# Editing a minibinder against a bacterial NIPSNAP domain protein

An arginine projects from a strand of this bacterial NIPSNAP domain-containing protein, bringing a long, charged side chain to a site rich in methionines and aromatic rings.

Target sequence: MIIVRNCFVAKPGNASKLAAQLKEAAAVSGMGKYRVLTDLTGDFNRVVLEYEAESVGEFEGRMREYATNTKMREKMAGYTDLYVTGSREILQIM

Starting minibinder: SRKELERRIRKVADRLIKEFGFDSSDFLLAMWEFFGPPGRSPGKTDDEIVEEFERENRRLLRALQRERREERRRRDDDDDDDS

Here is the predicted structure of the unmutated complex.
Amino acid sequence: MIIVRNCFVAKPGNASKLAAQLKEAAAVSGMGKYRVLTDLTGDFNRVVLEYEAESVGEFEGRMREYATNTKMREKMAGYTDLYVTGSREILQIM
Amino acid sequence: SRKELERRIRKVADRLIKEFGFDSSDFLLAMWEFFGPPGRSPGKTDDEIVEEFERENRRLLRALQRERREERRRRDDDDDDDS
């Protein structure tokens, strides 16, 4: 079981918009259980999209499916304008 | 340019897929395009973006390759026990 964690630093004033866009894209992607998080405390303008996969192989299959998912591509249009930088972590659940 | 960065990323993805013996770079490119920041972070140089892409995905492909080997070994053992 793994967690894929995508962390973004939103441009000022854009965290909620980025979070909403990520939620819409995740909803049409078929990724299953996901969460979108923003900072309550700590560093400002953080947005996190996090989801689970049973294995790296399952994650690979999902990414292949996303490559051809036009609904998701449409929902993701312009999202790169909303953040300054970010990172991805892939973590194994022990 | 953005097109040049995309071309460099695709070239690296294709090279990694061949090196590890997989059949398609689609999932690496999808990860770069969707649901994540790493290949499109505007605060990094193109060289940094490409280098990070290669480093992180080499680790990922090693993990995937290990999973496939372990799955094959487990399946072979189960088949022997059931026959």
């Amino acid at each position: 079981m793994i967690i894929v964690r995508n962390c973004f630093v939103a441009k000022p004033g854009n965290a909620s918009k980025l979070a909403a866009q990520l939620k819409e894209a995740a909803a049409v992607s078929g990724m299953g259980k996901y969460r979108v998080l923003t900072d309550l405390t700590g560093d400002f303008n953080r947005v996190v999209l996090e989801y689970e996969a049973e294995s790296v192989g399952e994650f690979e299959g999902r990414m292949r499916e996303y490559a051809t998912n036009t609904k998701m591509r449409e929902k993701m249009a312009g999202y790169t304008d909303l953040y300054v930088t970010g990172s991805r972590e892939i973590l194994q659940i022990m | 340019s953005r097109k040049e960065l995309e071309r460099r990323i695709r070239k690296v993805a294709d090279r990694l897929i061949k090196e590890f013996g997989f059949d398609s770079s689609d999932f690496l490119l999808a990860m770069w395009e969707f649901f994540g920041p790493p290949g499109r972070s505007p605060g990094k140089t193109d060289d940094e973006i490409v280098e990070e892409f290669e480093r992180e995905n080499r680790r990922l492909l090693r993990a995937l390759q290990r999973e496939r080997r372990e799955e094959r070994r487990r399946r072979d053992d189960d088949d022997d026990d059931d026959s």

That arginine is target Arg88. The 83-residue binder meets the site with its second and third helices and nearby loops. All structures here are models, and each gain, loss or tie in binding is computed rather than measured. Every edit is to the binder, and each variant is built on the current lead, the best design so far.

## Variant 1

Problem: The edits are Phe27Ala in helix 2 and Gly36Pro, Arg40His and Pro42Leu in the following loop. On the target, Phe27 touches Glu60 and Met63, the Gly36 backbone hydrogen-bonds to Tyr79, Arg40 grazes Thr80 and Tyr83, and Pro42 meets Tyr83 and Val84. What happens?

Solution: Predicted binding is stronger, and this becomes the current lead. Ala27 keeps both partners, Pro36 rests against target Tyr83, and His40 and Leu42 make little contact. The binder's Phe35 backbone now bonds to target Tyr79. Proline may steady the loop, although no edit is isolated.

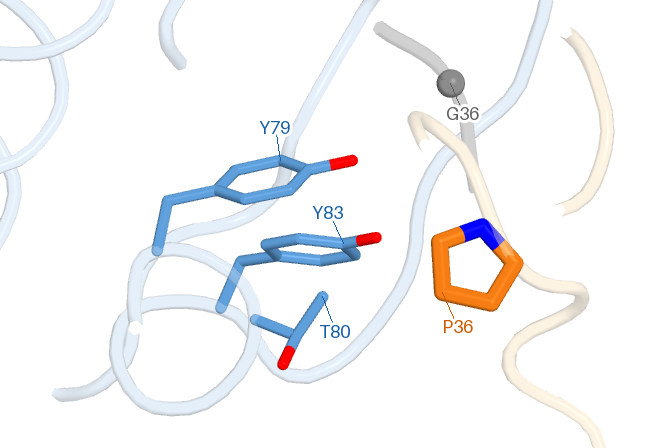
Gly36Pro, with the old binder overlaid on the new pose, shows the old residue in gray, the new in orange, and target Tyr79, Thr80 and Tyr83 in blue. Only one of the repeated predictions is pictured each time, with dashes for its possible hydrogen bonds; the text follows the consensus of the predictions, so the two can differ.

## Variant 2

Problem: Leu60 in helix 3 touches target Val56 and Phe59. What does Leu60Phe do?

Solution: It strengthens predicted binding and is carried forward. The ring keeps both contacts and adds target Glu60 and Ile90, probably covering this largely nonpolar patch more fully.

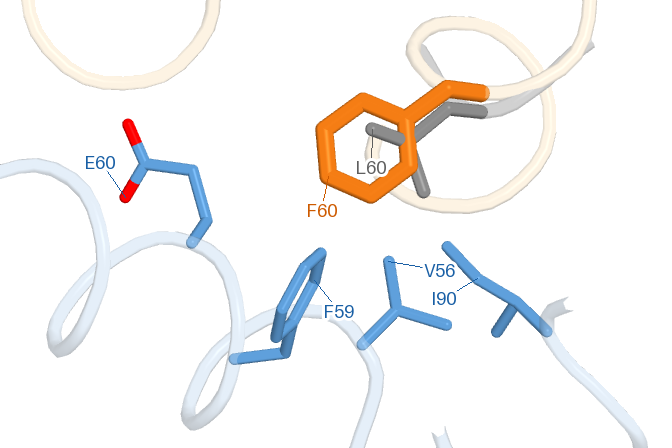
Leu60Phe beside target Val56, Phe59, Glu60 and Ile90.

## Variant 3

Problem: Lys11Arg and Asp76Gly alter helical positions without steady target contact. Pro36Gly removes a ring now against target Gly86, and Phe60Leu reverses the previous edit. How does the combination fare?

Solution: Predicted binding is about the same, so the current lead stays. Leu60 touches only target Val56, while binder Phe34 gains target Asn6 and Phe8. New loop contacts may offset the smaller side chain.

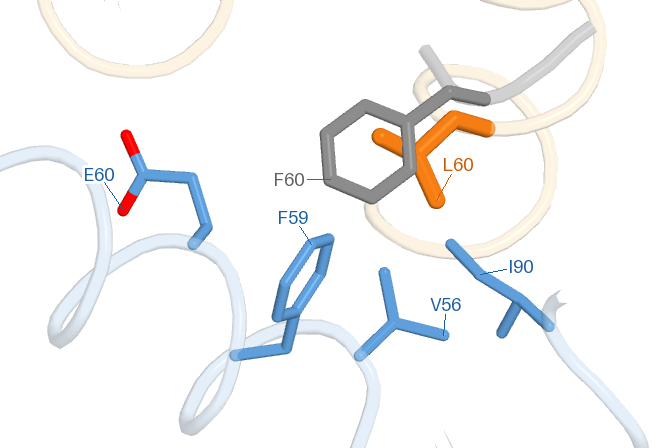
Phe60Leu beside target Val56, Phe59, Glu60 and Ile90.

## Variant 4

Problem: Met31 in helix 2 lies against target Phe59, Met63 and Arg88, with a backbone hydrogen bond to that arginine. What follows from Met31Tyr?

Solution: Weaker predicted binding follows. Tyrosine keeps those contacts and adds a hydrogen bond to target Arg88, while binder Asp26 leaves target Arg64. The contacts do not readily explain this; flexible methionine may simply fit more comfortably.

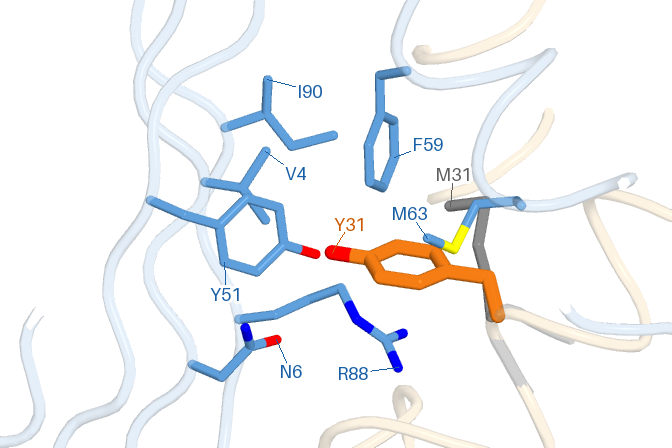
Met31Tyr among target Phe59, Met63 and Arg88.

## Variant 5

Problem: Asp23Pro, Ser24Glu, Phe35Leu and Glu67Asp come together. Loop residue Asp23 forms a salt bridge with target Arg64, which Ser24 grazes. Phe35 sits in a pocket of target Asn6, Phe8, Leu22, Leu49 and Met76. Glu67 in helix 3 hydrogen-bonds to the target backbone at Val56 and Gly57. What is the effect?

Solution: Predicted binding is far weaker. The salt bridge disappears, Leu35 leaves the pocket for target Ser87 and Arg88, and the shorter Asp67 bonds only to Gly57. Any of these losses could contribute.

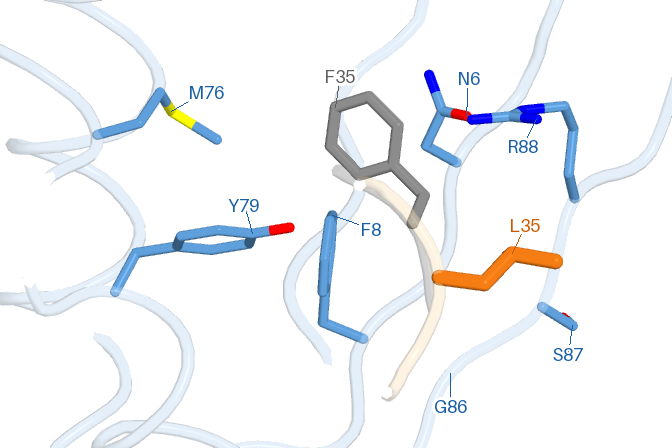
Phe35Leu with target Asn6, Phe8, Met76, Ser87 and Arg88.

## Variant 6

Problem: Met31Ala trims the side chain against target Phe59, Met63 and Arg88. Pro36Gly, Leu42Pro and Phe60Leu restore starting residues beside target Gly86, Val84 and the Val56 patch, respectively. Which way does the prediction move?

Solution: It moves toward weaker binding. Ala31 keeps its backbone bond but lies against only target Met63, and Leu60 loses target Glu60 and Ile90. Reduced nonpolar coverage is a plausible cause.

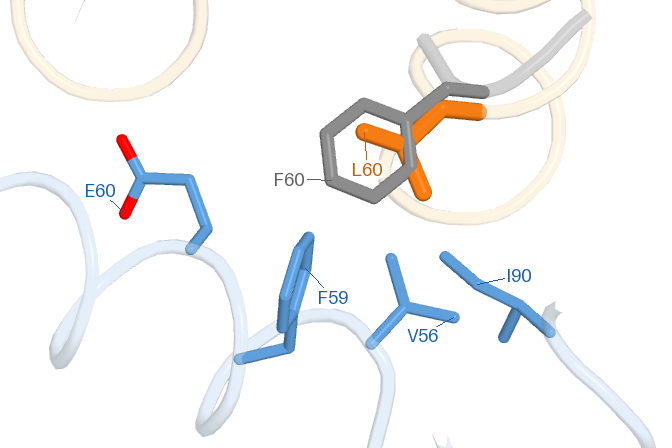
Phe60Leu near target Val56, Phe59, Glu60 and Ile90.

## Variant 7

Problem: The loop receives Phe34Val, Pro38Gly, Ser41Asp and Gly43Asp. Phe34 touches target Tyr66, Met72, Arg73 and Met76, Ser41 brushes target Thr85, and the other two lack steady contacts. What results?

Solution: Predicted binding is stronger, making this the current lead. Val34 retains target Tyr66 and gains a backbone hydrogen bond to Arg88. Both aspartates touch target Thr85, Asp41 with a hydrogen bond, and Leu42 pairs backbones with target Val84. Closer attachment along this strand may explain the combined gain.

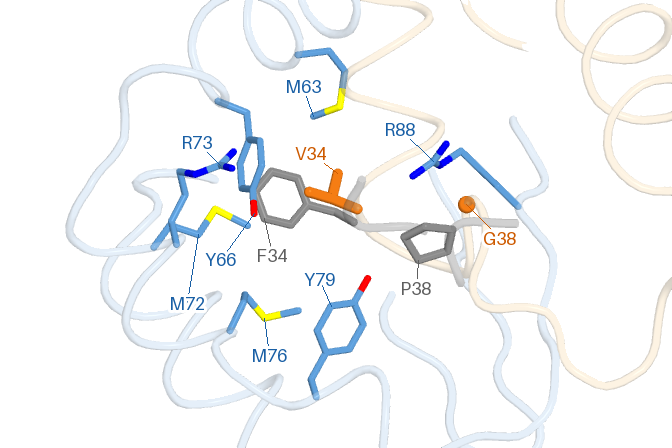
Phe34Val and Pro38Gly with target Tyr66, Met72, Arg73, Met76 and Arg88.

## Variant 8

Problem: The edits are Ala30Phe, Asp41Thr, Leu64Gly and Glu67Val. On the target, Ala30 meets Met63 and Tyr66, Asp41 bonds to Thr85, Leu64 covers Val56 and Glu60, and Glu67 bonds to the Val56 and Gly57 backbone. How does this variant compare?

Solution: Its predicted binding is much weaker, with no reliable placement on the target. Crowding at position 30, a loosened helix 3 or lost hydrogen bonds could each be responsible.

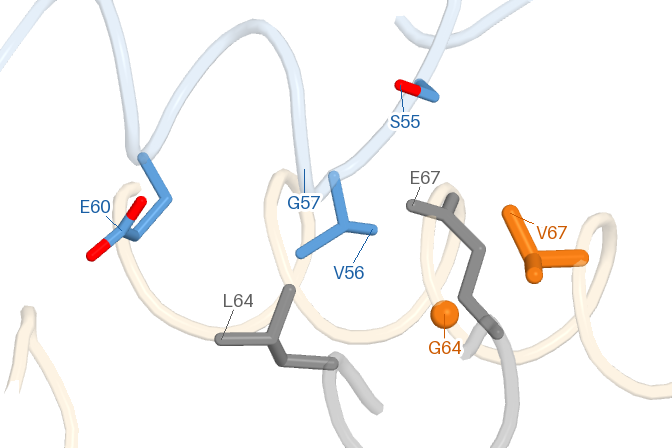
Glu67Val and Leu64Gly, overlaid on the earlier pose, near target Ser55, Val56, Gly57 and Glu60.

## Variant 9

Problem: Met31Phe and Phe35Leu alter the residues against target Met63 and in the Phe8 pocket. Pro36Met replaces a proline touching target Phe8, Gly86 and Ser87, and Pro37Leu one touching Tyr83. What do you expect?

Solution: Predicted binding weakens sharply, and the modelled arrangement is too uncertain to assign contacts. Removing both prolines may loosen the loop just as it loses its aromatic ring.

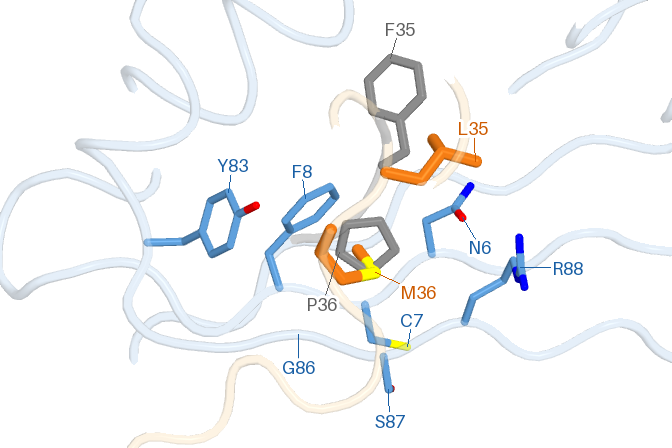
Phe35Leu and Pro36Met with target Asn6, Phe8, Gly86 and Ser87.

## Variant 10

Problem: Pro37 rests against target Tyr83. What does Pro37Trp do alone?

Solution: The variant has weaker predicted binding. Tryptophan only skims target Tyr83 and Gly86. Binder Pro36 gains a backbone bond to Tyr83, but Phe35 loses its bond to target Tyr79. Proline's shape probably suits this turn better than bulk does.

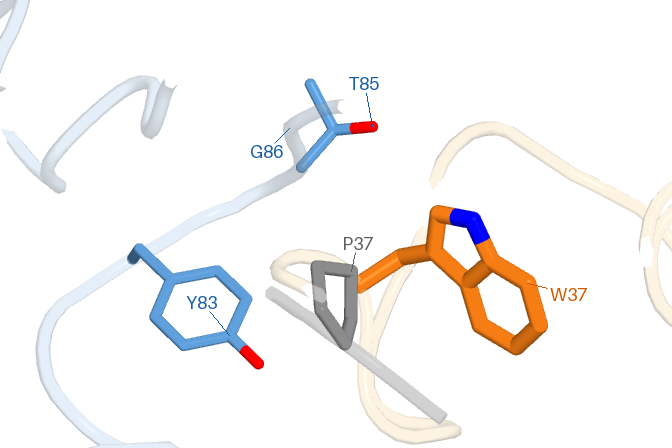
Pro37Trp beside target Tyr83, Thr85 and Gly86.

## Variant 11

Problem: Leu64 in helix 3 covers target Val56 and Glu60. How does Leu64Glu fare?

Solution: Predicted binding is far weaker, and no dependable complex emerges. The edit likely removes nonpolar cover from Val56 while placing a negative charge beside the target's glutamate.

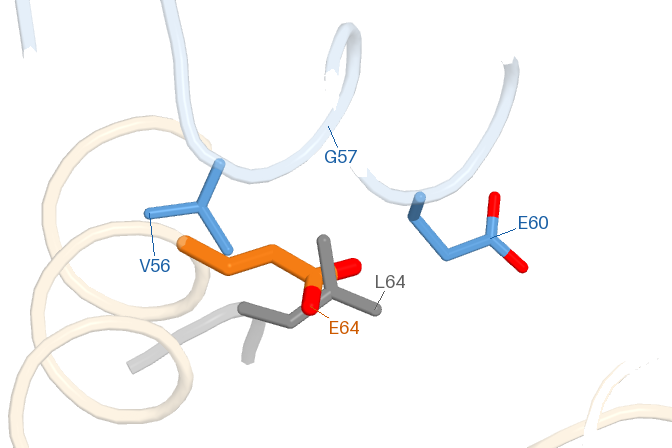
Leu64Glu, overlaid on the earlier pose, near target Val56, Gly57 and Glu60.

## Variant 12

Problem: Asp23Ala, Phe35Ala, Asp41His and Phe60Arg change the partners of target Arg64, the Phe8 pocket, Thr85 and the Val56 patch, respectively. What is the outcome?

Solution: Much weaker binding is predicted, without a trustworthy placement. Alanine can neither form the salt bridge nor fill the pocket, and arginine probably suits the nonpolar patch poorly. Their shares cannot be separated.

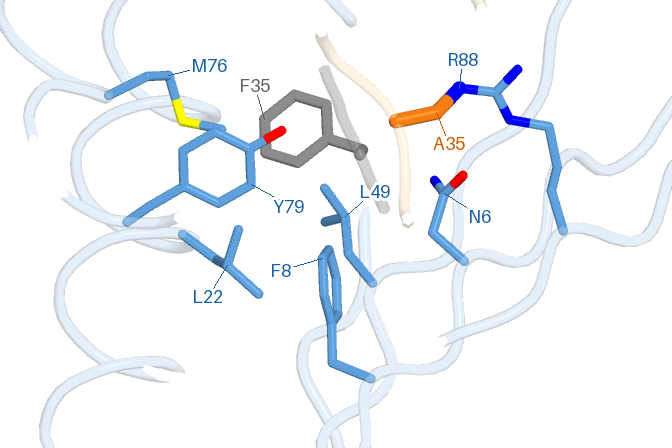
Phe35Ala among target Asn6, Phe8, Leu22, Leu49 and Met76.

## Variant 13

Problem: Pro36 lies against target Phe8, Gly86 and Ser87. What happens with Pro36Leu?

Solution: Predicted binding becomes weaker. The binder shifts, Leu36 finds no steady partner, and neighbouring Phe35 loses target Asn6 and Phe8. Since glycine appears here without net cost in variant 3, leucine's bulk may matter more than lost rigidity.

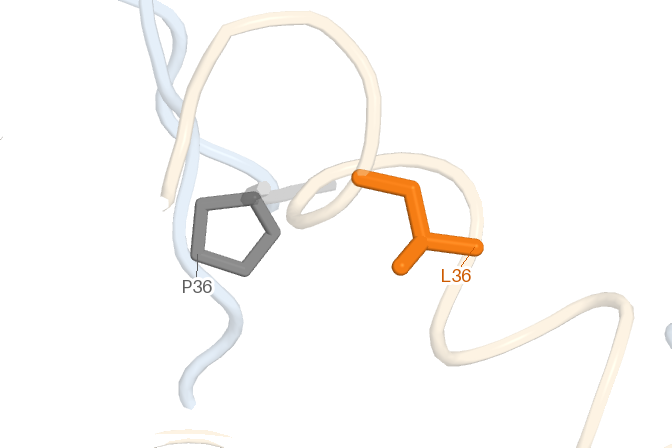
Pro36Leu, with the old binder overlaid on the new pose and no target residue close enough to draw.

## Variant 14

Problem: Asp23 forms a salt bridge with target Arg64. What does Asp23Trp bring?

Solution: It brings far weaker predicted binding and no reliable bound arrangement. Losing the charge pair is a likely cause, though the large ring may also be hard to accommodate.

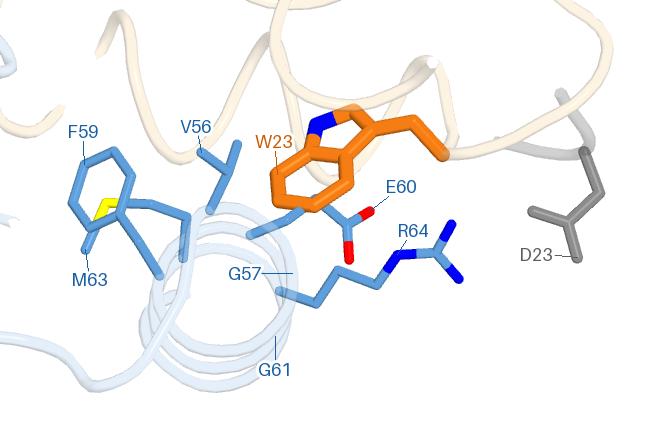
Asp23Trp, overlaid on the earlier pose, near target Glu60, Met63 and Arg64.

## Variant 15

Problem: Loop residue His40 now touches target Thr80 and Tyr83. How does His40Asn compare?

Solution: Predicted binding is essentially unchanged, and the current lead keeps histidine. Asparagine loses target Tyr83 but still touches Thr80 and hydrogen-bonds to its backbone, apparently an even trade.

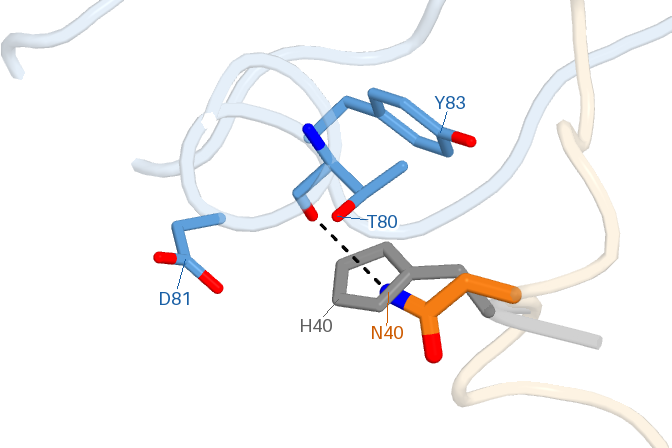
His40Asn beside target Thr80, Asp81 and Tyr83.

## Variant 16

Problem: Ser24Tyr, Met31Leu, Phe35Leu and Asp41His are combined. On the target, the old residues respectively graze Arg64, lie against Phe59, Met63 and Arg88, fill the Phe8 pocket, and bond to Thr85. What follows?

Solution: Predicted binding is much weaker. The binder shifts and loses its salt bridge to target Arg64. Tyr24 and Leu31 lack steady contacts, while Leu35 and His41 only brush the target. Changing positions 31 and 35 together may unseat the nonpolar centre.

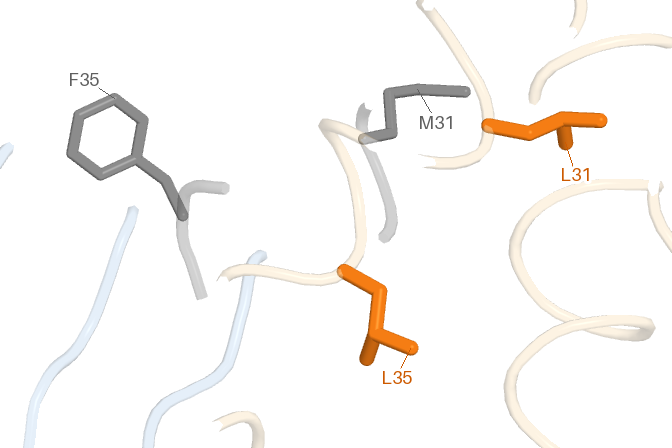
Phe35Leu and Met31Leu, with the old binder overlaid on the new pose and no target residue close enough to draw.

## Variant 17

Problem: The edits are Val34Ile, His40Ser, Asp43Phe and Phe60Met. On the target, Val34 meets Tyr66 and Arg88, His40 touches Thr80 and Tyr83, Asp43 touches Thr85, and Phe60 spans the Val56 patch. What is the net effect?

Solution: Predicted binding ends up weaker. Ile34 gains target Met72 and Phe43 gains Val84, but position 34 loses its backbone bond to Arg88, Ser40 makes only glancing contacts, and Met60 reaches only target Val56. These losses probably outweigh the additions.

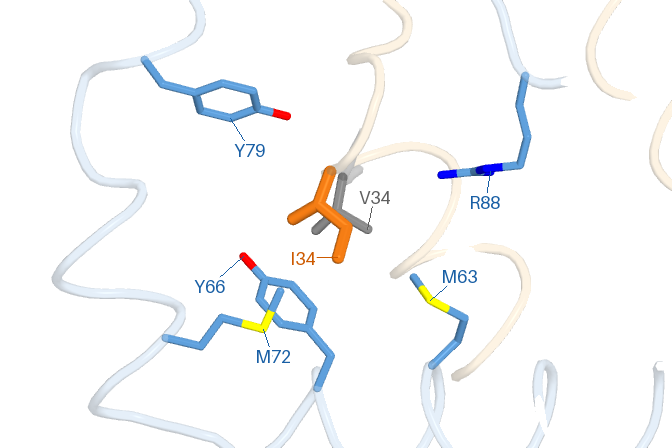
Val34Ile near target Tyr66, Met72 and Arg88.

## What the target wants

Variant 7 is the overall best, with a confidently modelled interface and far stronger predicted binding than the start. It carries Phe27Ala, Phe34Val, Gly36Pro, Pro38Gly, Arg40His, Ser41Asp, Pro42Leu, Gly43Asp and Leu60Phe.

Final sequence: SRKELERRIRKVADRLIKEFGFDSSDALLAMWEVFPPGGHDLDKTDDEIVEEFERENRRFLRALQRERREERRRRDDDDDDDS

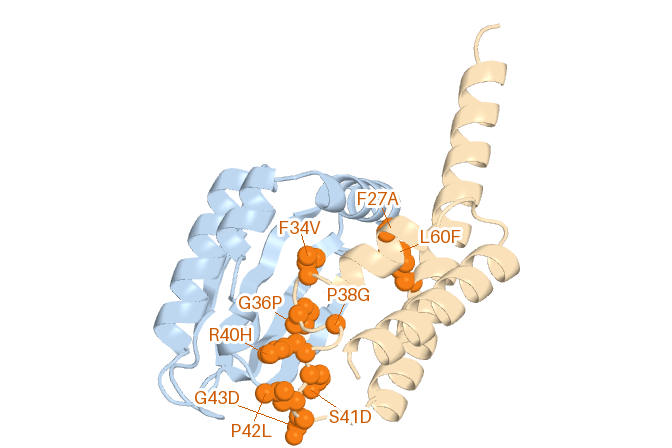
The final complex shows the target in pale blue, the binder in pale orange, and side chains that differ from the start as orange spheres.

The predictions favor a nonpolar centre: flexible Met31 against target Phe59, Met63 and Arg88, aromatic Phe60 and aliphatic Leu64 over target Val56, and Phe35 in the target's Phe8 pocket. Every variant replacing Phe35 has far weaker predicted binding, although each also carries other edits.

Around that centre, they favor compact prolines at binder positions 36 and 37 and an acidic residue at 23 facing target Arg64. Hydrogen bonds from Asp41 to target Thr85 and from Glu67 to the target backbone look useful, on evidence from combined edits only. Position 40 accepts histidine or asparagine. The predictions argue against negative charge at 64, tyrosine at 31, and bulky replacements at 23, 36 or 37.